The target is FliS, a flagellar secretion chaperone from Lactobacillaceae: MYTDNRRAKDVYLGSQILGASPEKLVIFLYEGAIKSLKRAEFALDNSDNKSAHHELVKAQDIINELKQSINQEVAGELPTNLVSLYDFMLNELVKANLGKDKGTIGPVVDMLSELLESWQEVLAQQNNI

The starting design is a 63-residue minibinder: MRLTPEKKRRAFEALDEAFEEYPDDPLAGLEFIYRVFRELLSPEDFEELRAQGPMAIVRALLQ

Predicted complex (target, then binder):
């Protein structure tokens, strides 16, 4: 009983002292990819193909980093299906960049947003102690 | 793979610096974090961590 109050205070102070939550790294990457894709859409709307190229490549690079994390999942069909989803998104962004056409960017943003929400739910469950 | 408490502290500082210095460039932030981990780990351990993607960083710091 007395120990429970001290333990809660120690956890709180430890979190404040360290500053950063490691789980935020995953969120940082997903939000960065989404932001880059929205910037690419804006650039394409303004016929700024150079900026669109840079933002699309940034998003693809971030998606590749996130894809590498899936390979640590337990063996089975689920990790393979997620890798295929990431490859689909990467291919759509290559097409958007080659054609300077934002038509597939919106759907990729939606897919990344759904994945981000799923990661946030998983991370919230891991921190629920 | 485990980090000593001193190396963990440095790695947490690297995350904080990456989020503050690269808020709109997460790849640059991630590359900075990986450079710190390359200094903290043996070459073999770093290659394993790098191959597992960013979630390996999270797991290493939560251990």
């Amino acid at each position: 009983m007395y120990t429970d109050n001290r333990r809660a205070k120690d956890v709180y102070l430890g979190s404040q002292i360290l500053g950063a939550s490691p789980e935020k790294l995953v969120i940082f990457l997903y939000e960065g990819a989404i932001k880059s894709l929205k910037r690419a859409e804006f650039a394409l709307d303004n016929s700024d193909n150079k900026s669109a190229h840079h933002e699309l490549v940034k998003a693809q690079d971030i998606i590749n980093e996130l894809k590498q994390s899936i390979n640590q999942e337990v063996a089975g069909e689920l990790p393979t299906n997620l890798v295929s989803l990431y490859d689909f998104m990467l291919n759509e962004l290559v097409k958007a960049n080659l054609g300077k056409d934002k038509g597939t960017i919106g759907p990729v943003v939606d897919m990344l947003s759904e994945l981000l929400e799923s990661w946030q739910e998983v991370l919230a469950q891991q921190n629920n102690i | 793979m485990r980090l000593t408490p001193e190396k963990k502290r440095r790695a947490f500082e690297a995350l904080d610096e990456a989020f503050e210095e690269y808020p709109d460039d997460p790849l640059a932030g991630l590359e900075f974090i990986y450079r710190v981990f390359r200094e903290l780990l043996s070459p073999e351990d770093f290659e394993e961590l790098r191959a597992q993607g960013p979630m390996a960083i999270v797991r290493a710091l939560l251990q």

The site is mostly helical. Target Pro22, Leu25, Phe28 and Leu29 form a hydrophobic patch, covered by binder side chains including Phe19, Leu30, Pro54 and Val58. Around it lie the target's Lys35, Arg39, Lys58, Glu23 and Glu65. All structures and binding outcomes here are computed predictions, with no assay behind them. Each step mutates the best design so far, called the reference, and residues are the binder's unless marked as the target's.

Step 1. With F12Y+P26Q+R59A in place, the binder is predicted to outbind the starting design, and it becomes the reference. Tyr12 in helix 1 keeps target Pro22 but loses target Leu18. Gln26 in helix 2 keeps the target's Phe28 and Gly32 but gives up its Leu29 and Ile62, while Ala59 sheds a marginal contact. The gain may lie in new hydrogen bonds elsewhere: Pro23 and Asp24 make backbone bonds to target Lys35 and Arg39, and Tyr34 reaches target Glu65.

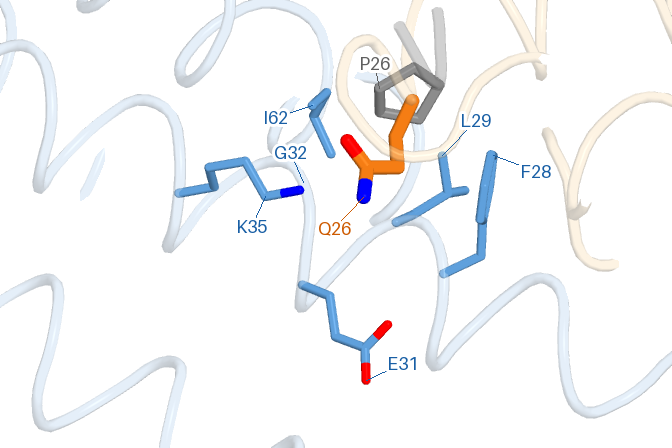
P26Q, with the old side chain gray, the new one orange, and target residues including Phe28 and Gly32 blue. The close-ups each come from a single predicted structure, whose polar contacts are dashed; some don't hold up in repeat predictions, and the text doesn't count them.

Step 2. Carrying D25V+L30K+R50A, the binder is predicted to be far weaker than the reference and has no reliable pose. Loop residue Asp25 and helix 3 residue Arg50 normally form salt bridges with target Lys58 and Glu65. Removing both is probably costly, as is putting a charge where Leu30 meets target Leu29.

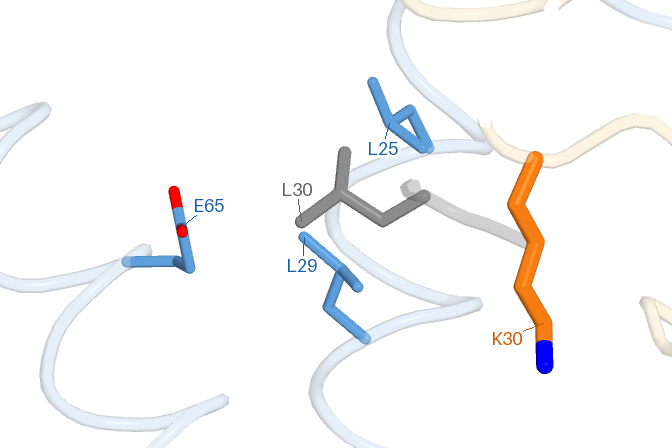
L30K laid onto the reference pose, beside target Leu25, Leu29 and Glu65.

Step 3. Introduced into the binder, Y22S+P23E+M55Q severely compromises predicted affinity. In the reference, Tyr22 grazes target Phe28, Pro23 bonds to target Lys35, and Met55 in helix 4 rests against target Ser69 and Trp119. Polar glutamine may suit that tryptophan poorly, but the variant's placement is too uncertain to tell.

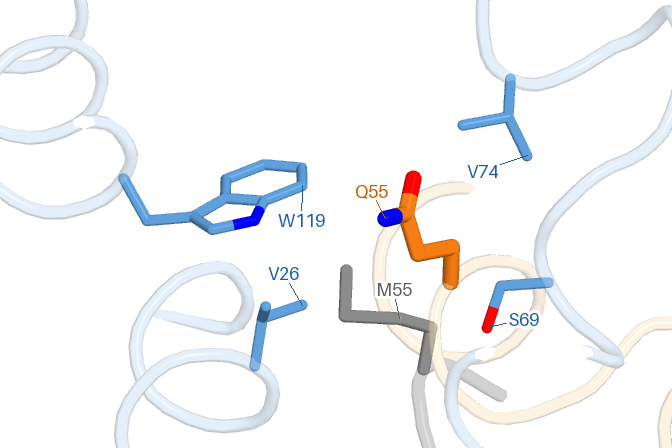
M55Q beside target Ser69 and Trp119.

Step 4. In the presence of L15F+D16Y, modelled binding is greatly diminished, with no convincing pose. Leu15 normally touches target Pro22, and Asp16 hydrogen-bonds to the backbone of target Ala20. Two aromatic rings may be too bulky for this face of helix 1.

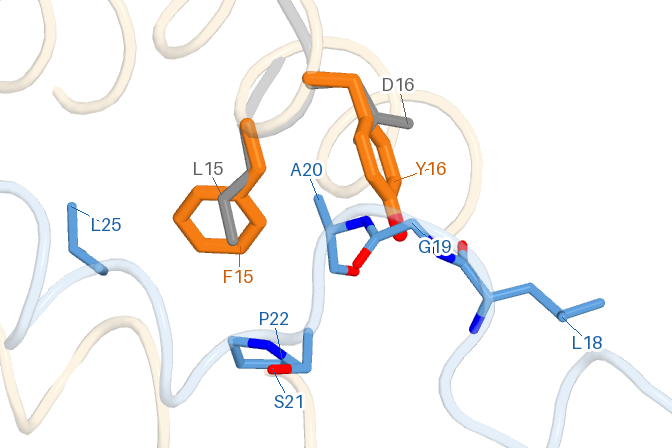
L15F+D16Y laid onto the reference pose, near target Ala20 and Pro22.

Step 5. For the D24E+Q52R+P54L variant, we'd expect much weaker binding than the reference's. Gln52 is peripheral, but Asp24 pairs with target Lys35 and Arg39, and Pro54 in helix 4 nestles against target Leu25, Leu29 and Glu65. Longer side chains could upset either fit, though there is no dependable structure to check.

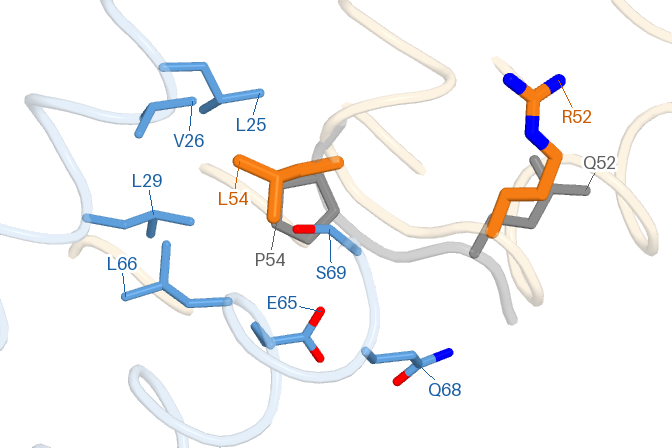
Q52R+P54L with target Leu25, Leu29, Glu65 and Gln68.

Step 6. With A18I+F19L+D24A in place, the binder is predicted to fall far short of the reference and finds no clear seat. Ala18 only brushes the target, whereas Phe19 in helix 1 spans target Lys24, Leu25 and Phe28. Losing that ring along with the Asp24 salt bridges is the likely cost.

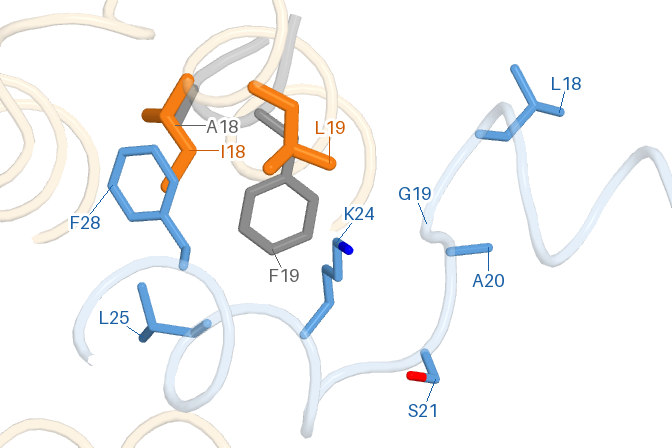
A18I+F19L beside target Lys24, Leu25 and Phe28.

Step 7. Carrying D25E+A51Q, the binder is expected to be much weaker than the reference, and its pose is uncertain. The old contacts explain little: glutamate keeps the charge that pairs Asp25 with target Lys58, and Ala51 hardly reaches target Gln68. Perhaps the loop needs the shorter acid.

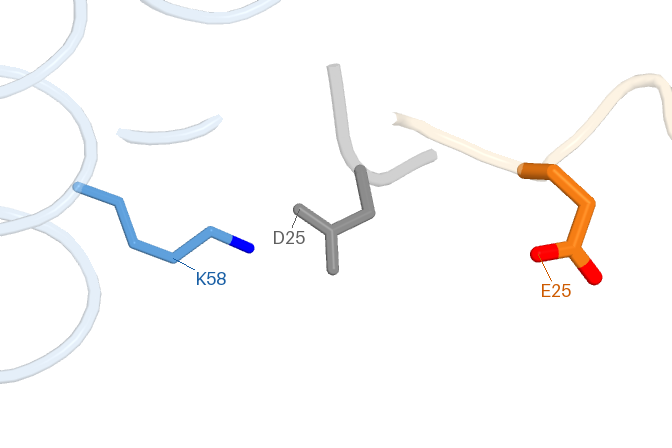
D25E laid onto the reference pose, with target Lys58.

Step 8. Introducing Y22F+D25F+R50S sharply lowers computed affinity and leaves no trustworthy pose. Position 22, at the edge of target Phe28, loses only a hydroxyl. The likelier cause is removal of the salt bridges to target Lys58 and Glu65, as in step 2.

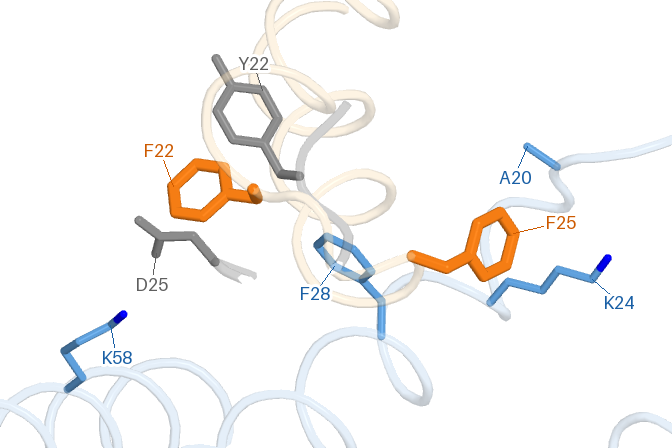
Y22F+D25F laid onto the reference pose, near target Phe28 and Lys58.

Step 9. In the presence of F19L+Y34D+A51E, predicted binding is greatly reduced and the complex is poorly defined. The Phe19 ring again leaves the hydrophobic patch. Aspartate also replaces the tyrosine that hydrogen-bonds to target Glu65, and may repel that acid, as may the new Glu51.

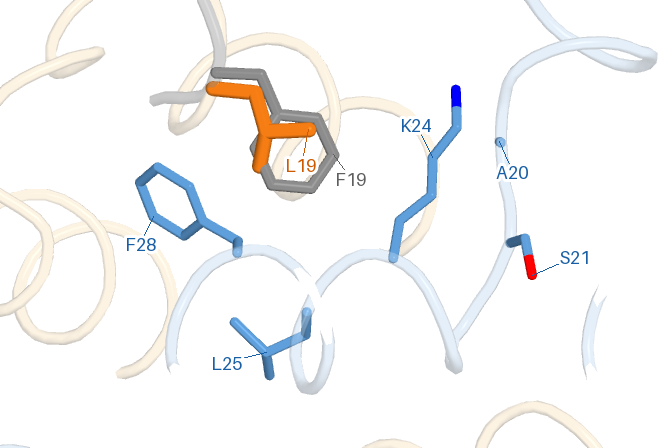
F19L with target Lys24, Leu25 and Phe28.

Step 10. For Q26D+Q52D, we'd expect far weaker binding than the reference's, and no credible pose emerges. Gln26 lies against target Phe28 and Gly32, while Gln52 only skims target Gln68 and Ser69. Burying a carboxylate at position 26 is a plausible penalty.

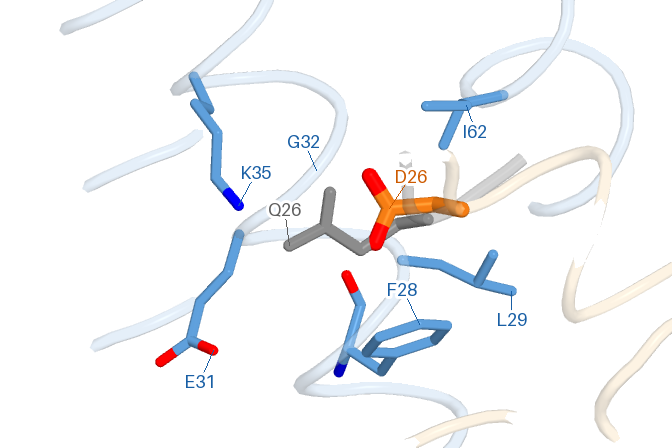
Q26D beside target Phe28, Glu31 and Gly32.

Step 11. With Q52G+L62R in place, the binder is predicted to outbind the reference, and both mutations carry forward. Leu62 in helix 4 leans on target Pro22 and Glu23. Arginine keeps the proline contact and adds a salt bridge to the glutamate. That is the likely benefit, although Gly52, as peripheral as the glutamine was, could help through backbone freedom.

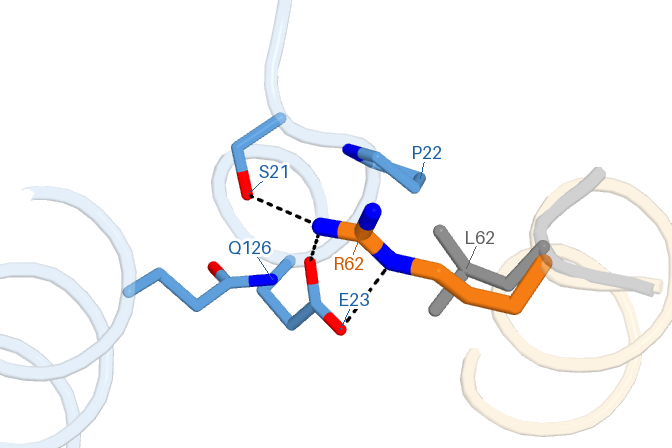
L62R with target Pro22 and Glu23.

Step 12. Carrying D16A+D25E+G52P, the binder is modelled as far weaker than the new reference, without a settled pose. Asp16 has no persistent contact by now. Suspicion falls on lengthening Asp25 opposite target Lys58, and on a proline that may distort the end of helix 3.

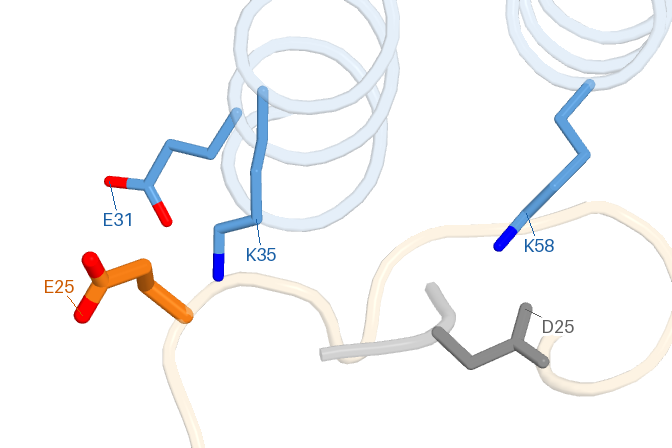
D25E laid onto the reference pose, near target Lys35 and Lys58.

Step 13. Introduced together, R50H+P54A give a badly compromised predicted affinity and an unreliable pose. Histidine, shorter and mostly neutral, probably cannot reproduce Arg50's salt bridge to target Glu65 and hydrogen bond to target Gln68. Alanine offers target Leu25 and Leu29 less surface than proline does.

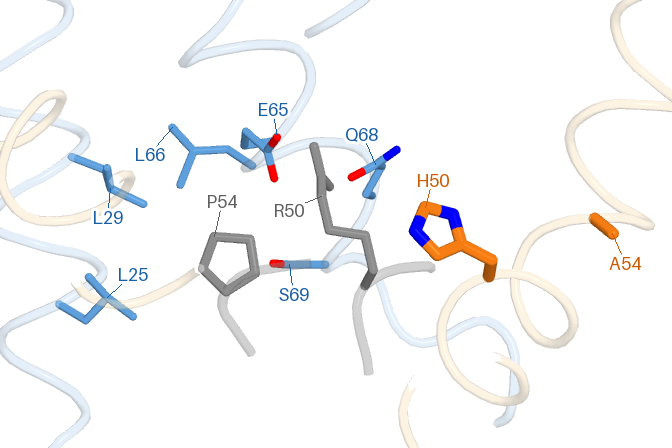
R50H+P54A laid onto the reference pose, with target Leu25, Leu29, Glu65 and Gln68.

Step 14. In the presence of D25Y+R50Y+P54R, computed binding drops steeply and the binder cannot be placed reliably. Target Lys58 and Glu65 again lose their usual partners, and a long, charged arginine seems ill suited to the target leucines under Pro54.

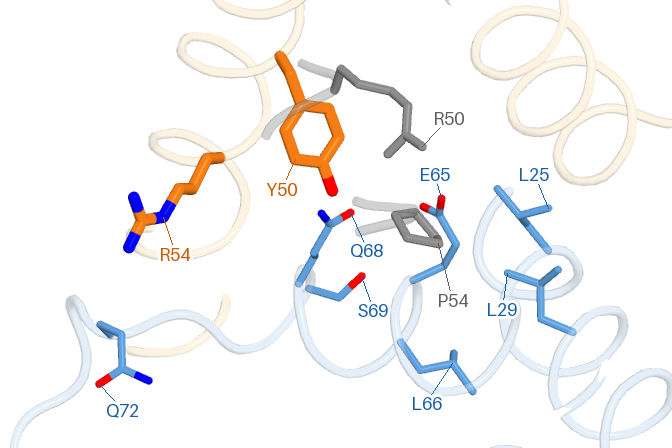
R50Y+P54R laid onto the reference pose, beside target Leu25, Leu29 and Glu65.

Step 15. For the A51Q+P54E+V58H variant, we'd expect much weaker binding than the reference's, with no well-defined complex. Ala51 is marginal, but Pro54 covers the target's leucines and Val58 meets its Pro22 and Glu23. Polar replacements probably spoil this face of helix 4.

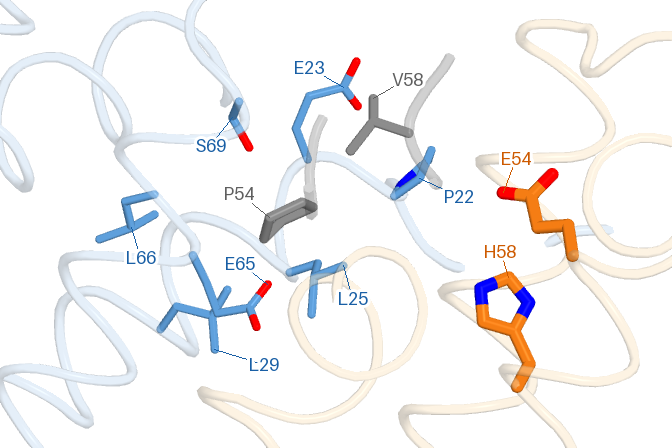
P54E+V58H laid onto the reference pose, with target Pro22, Glu23, Leu25 and Glu65.

Step 16. With A11G+P23A+E31Q in place, the binder is predicted to outperform the reference and replaces it. Ala23 keeps proline's backbone hydrogen bond to target Lys35, and positions 11 and 31 make no lasting contact before or after. Leu27 gains packing against target Lys58, suggesting a small adjustment near the loop, but the contacts don't single out a mutation.

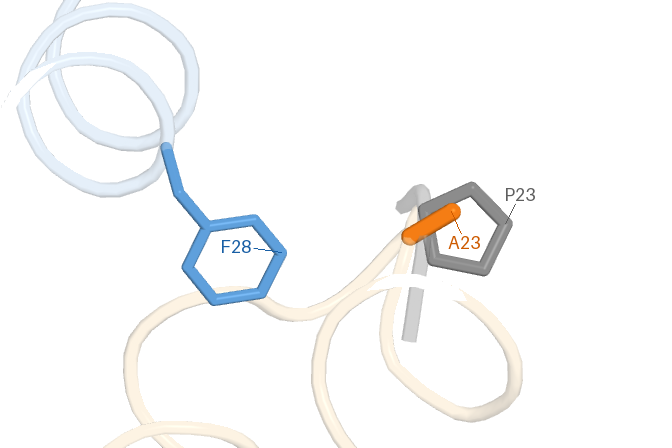
P23A with target Phe28.

Step 17. Carrying Q26M+L30K, the binder is predicted to be far weaker than the reference and lacks a convincing pose. Gln26 normally meets target Phe28 and Gly32, and Leu30 sits on target Leu25, Leu29 and Glu65. Lysine probably pays more for burial than it recovers from the glutamate, though methionine may share the blame.

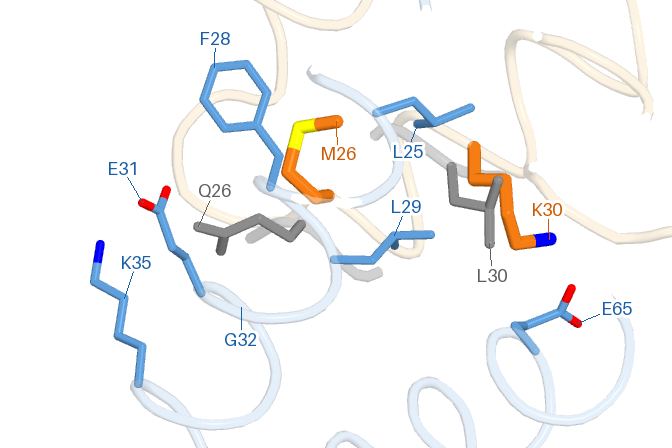
Q26M+L30K beside target Leu25, Phe28, Leu29 and Glu65.

Step 18. Introducing A23L+G53K+R62V greatly reduces modelled affinity and leaves the pose in doubt. Valine cannot keep Arg62's salt bridge to target Glu23. Added bulk may also disturb the loops, where Ala23 bonds to target Lys35 and Gly53 passes close to target Glu65, Gln68 and Ser69.

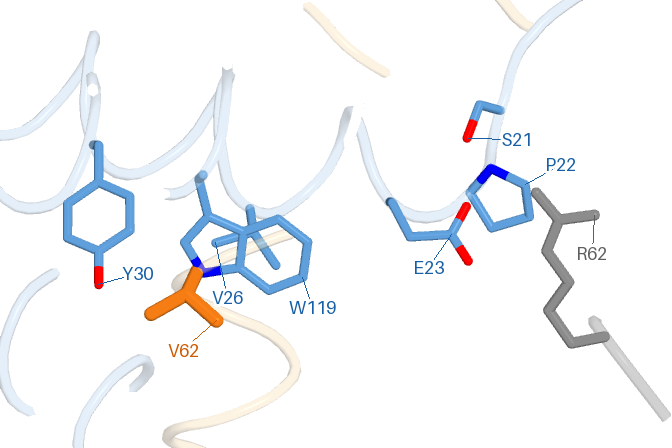
R62V laid onto the reference pose, near target Pro22 and Glu23.

Step 19. In the presence of F19L+P54L, predicted binding is greatly diminished. Phe19 covers target Ala20, Lys24, Leu25 and Phe28, but Leu19 reaches only the last. Leu54 keeps the target's Leu25 and Leu29 while trading its Glu65 for Leu66 and Ser69. Met55 loses its backbone bond to target Ser69 and its contact with target Trp119, suggesting that helix 4 is displaced. New contacts from Ile33 to target Leu25 and Ala51 to target Gln68 evidently don't compensate.

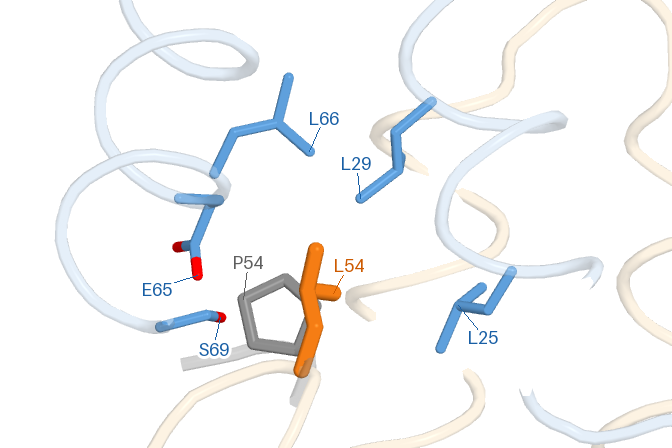
P54L with target Leu25, Leu29, Glu65, Leu66 and Ser69.

The best design comes from step 16 and carries A11G+F12Y+P23A+P26Q+E31Q+Q52G+R59A+L62R. Its interface is confidently modelled, and it is predicted to bind far better than the start: MRLTPEKKRRGYEALDEAFEEYADDQLAGLQFIYRVFRELLSPEDFEELRAGGPMAIVAALRQ

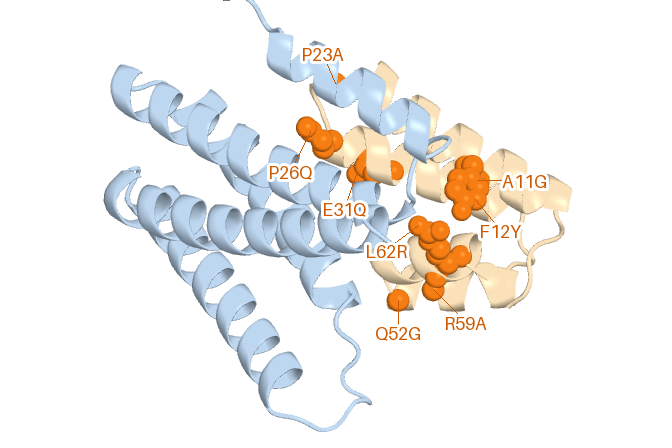
The final complex, with the target pale blue, the binder pale orange and the mutated side chains as orange spheres.

The predictions favor a closely fitted hydrophobic center on this target: an aromatic ring at binder position 19, leucine at 30 and compact proline at 54 over target Leu25, Phe28 and Leu29. Nonpolar Leu15, Val58 and Leu61 cover target Pro22, and Met55 covers target Trp119. At the rim they favor complementary charges, with Asp24 and Asp25 facing target Lys35 and Lys58, and Arg50 and Arg62 facing target Glu65 and Glu23. Tyr34 adds a hydrogen bond to target Glu65.

Because the mutations always come in groups, each preference is an inference. Still, the predictions argue against putting charges in the center, adding bulk at positions 15 and 16, shrinking Phe19, or replacing Asp25, Arg50 or Pro54, even conservatively. They favor keeping those anchors and making changes around the edges.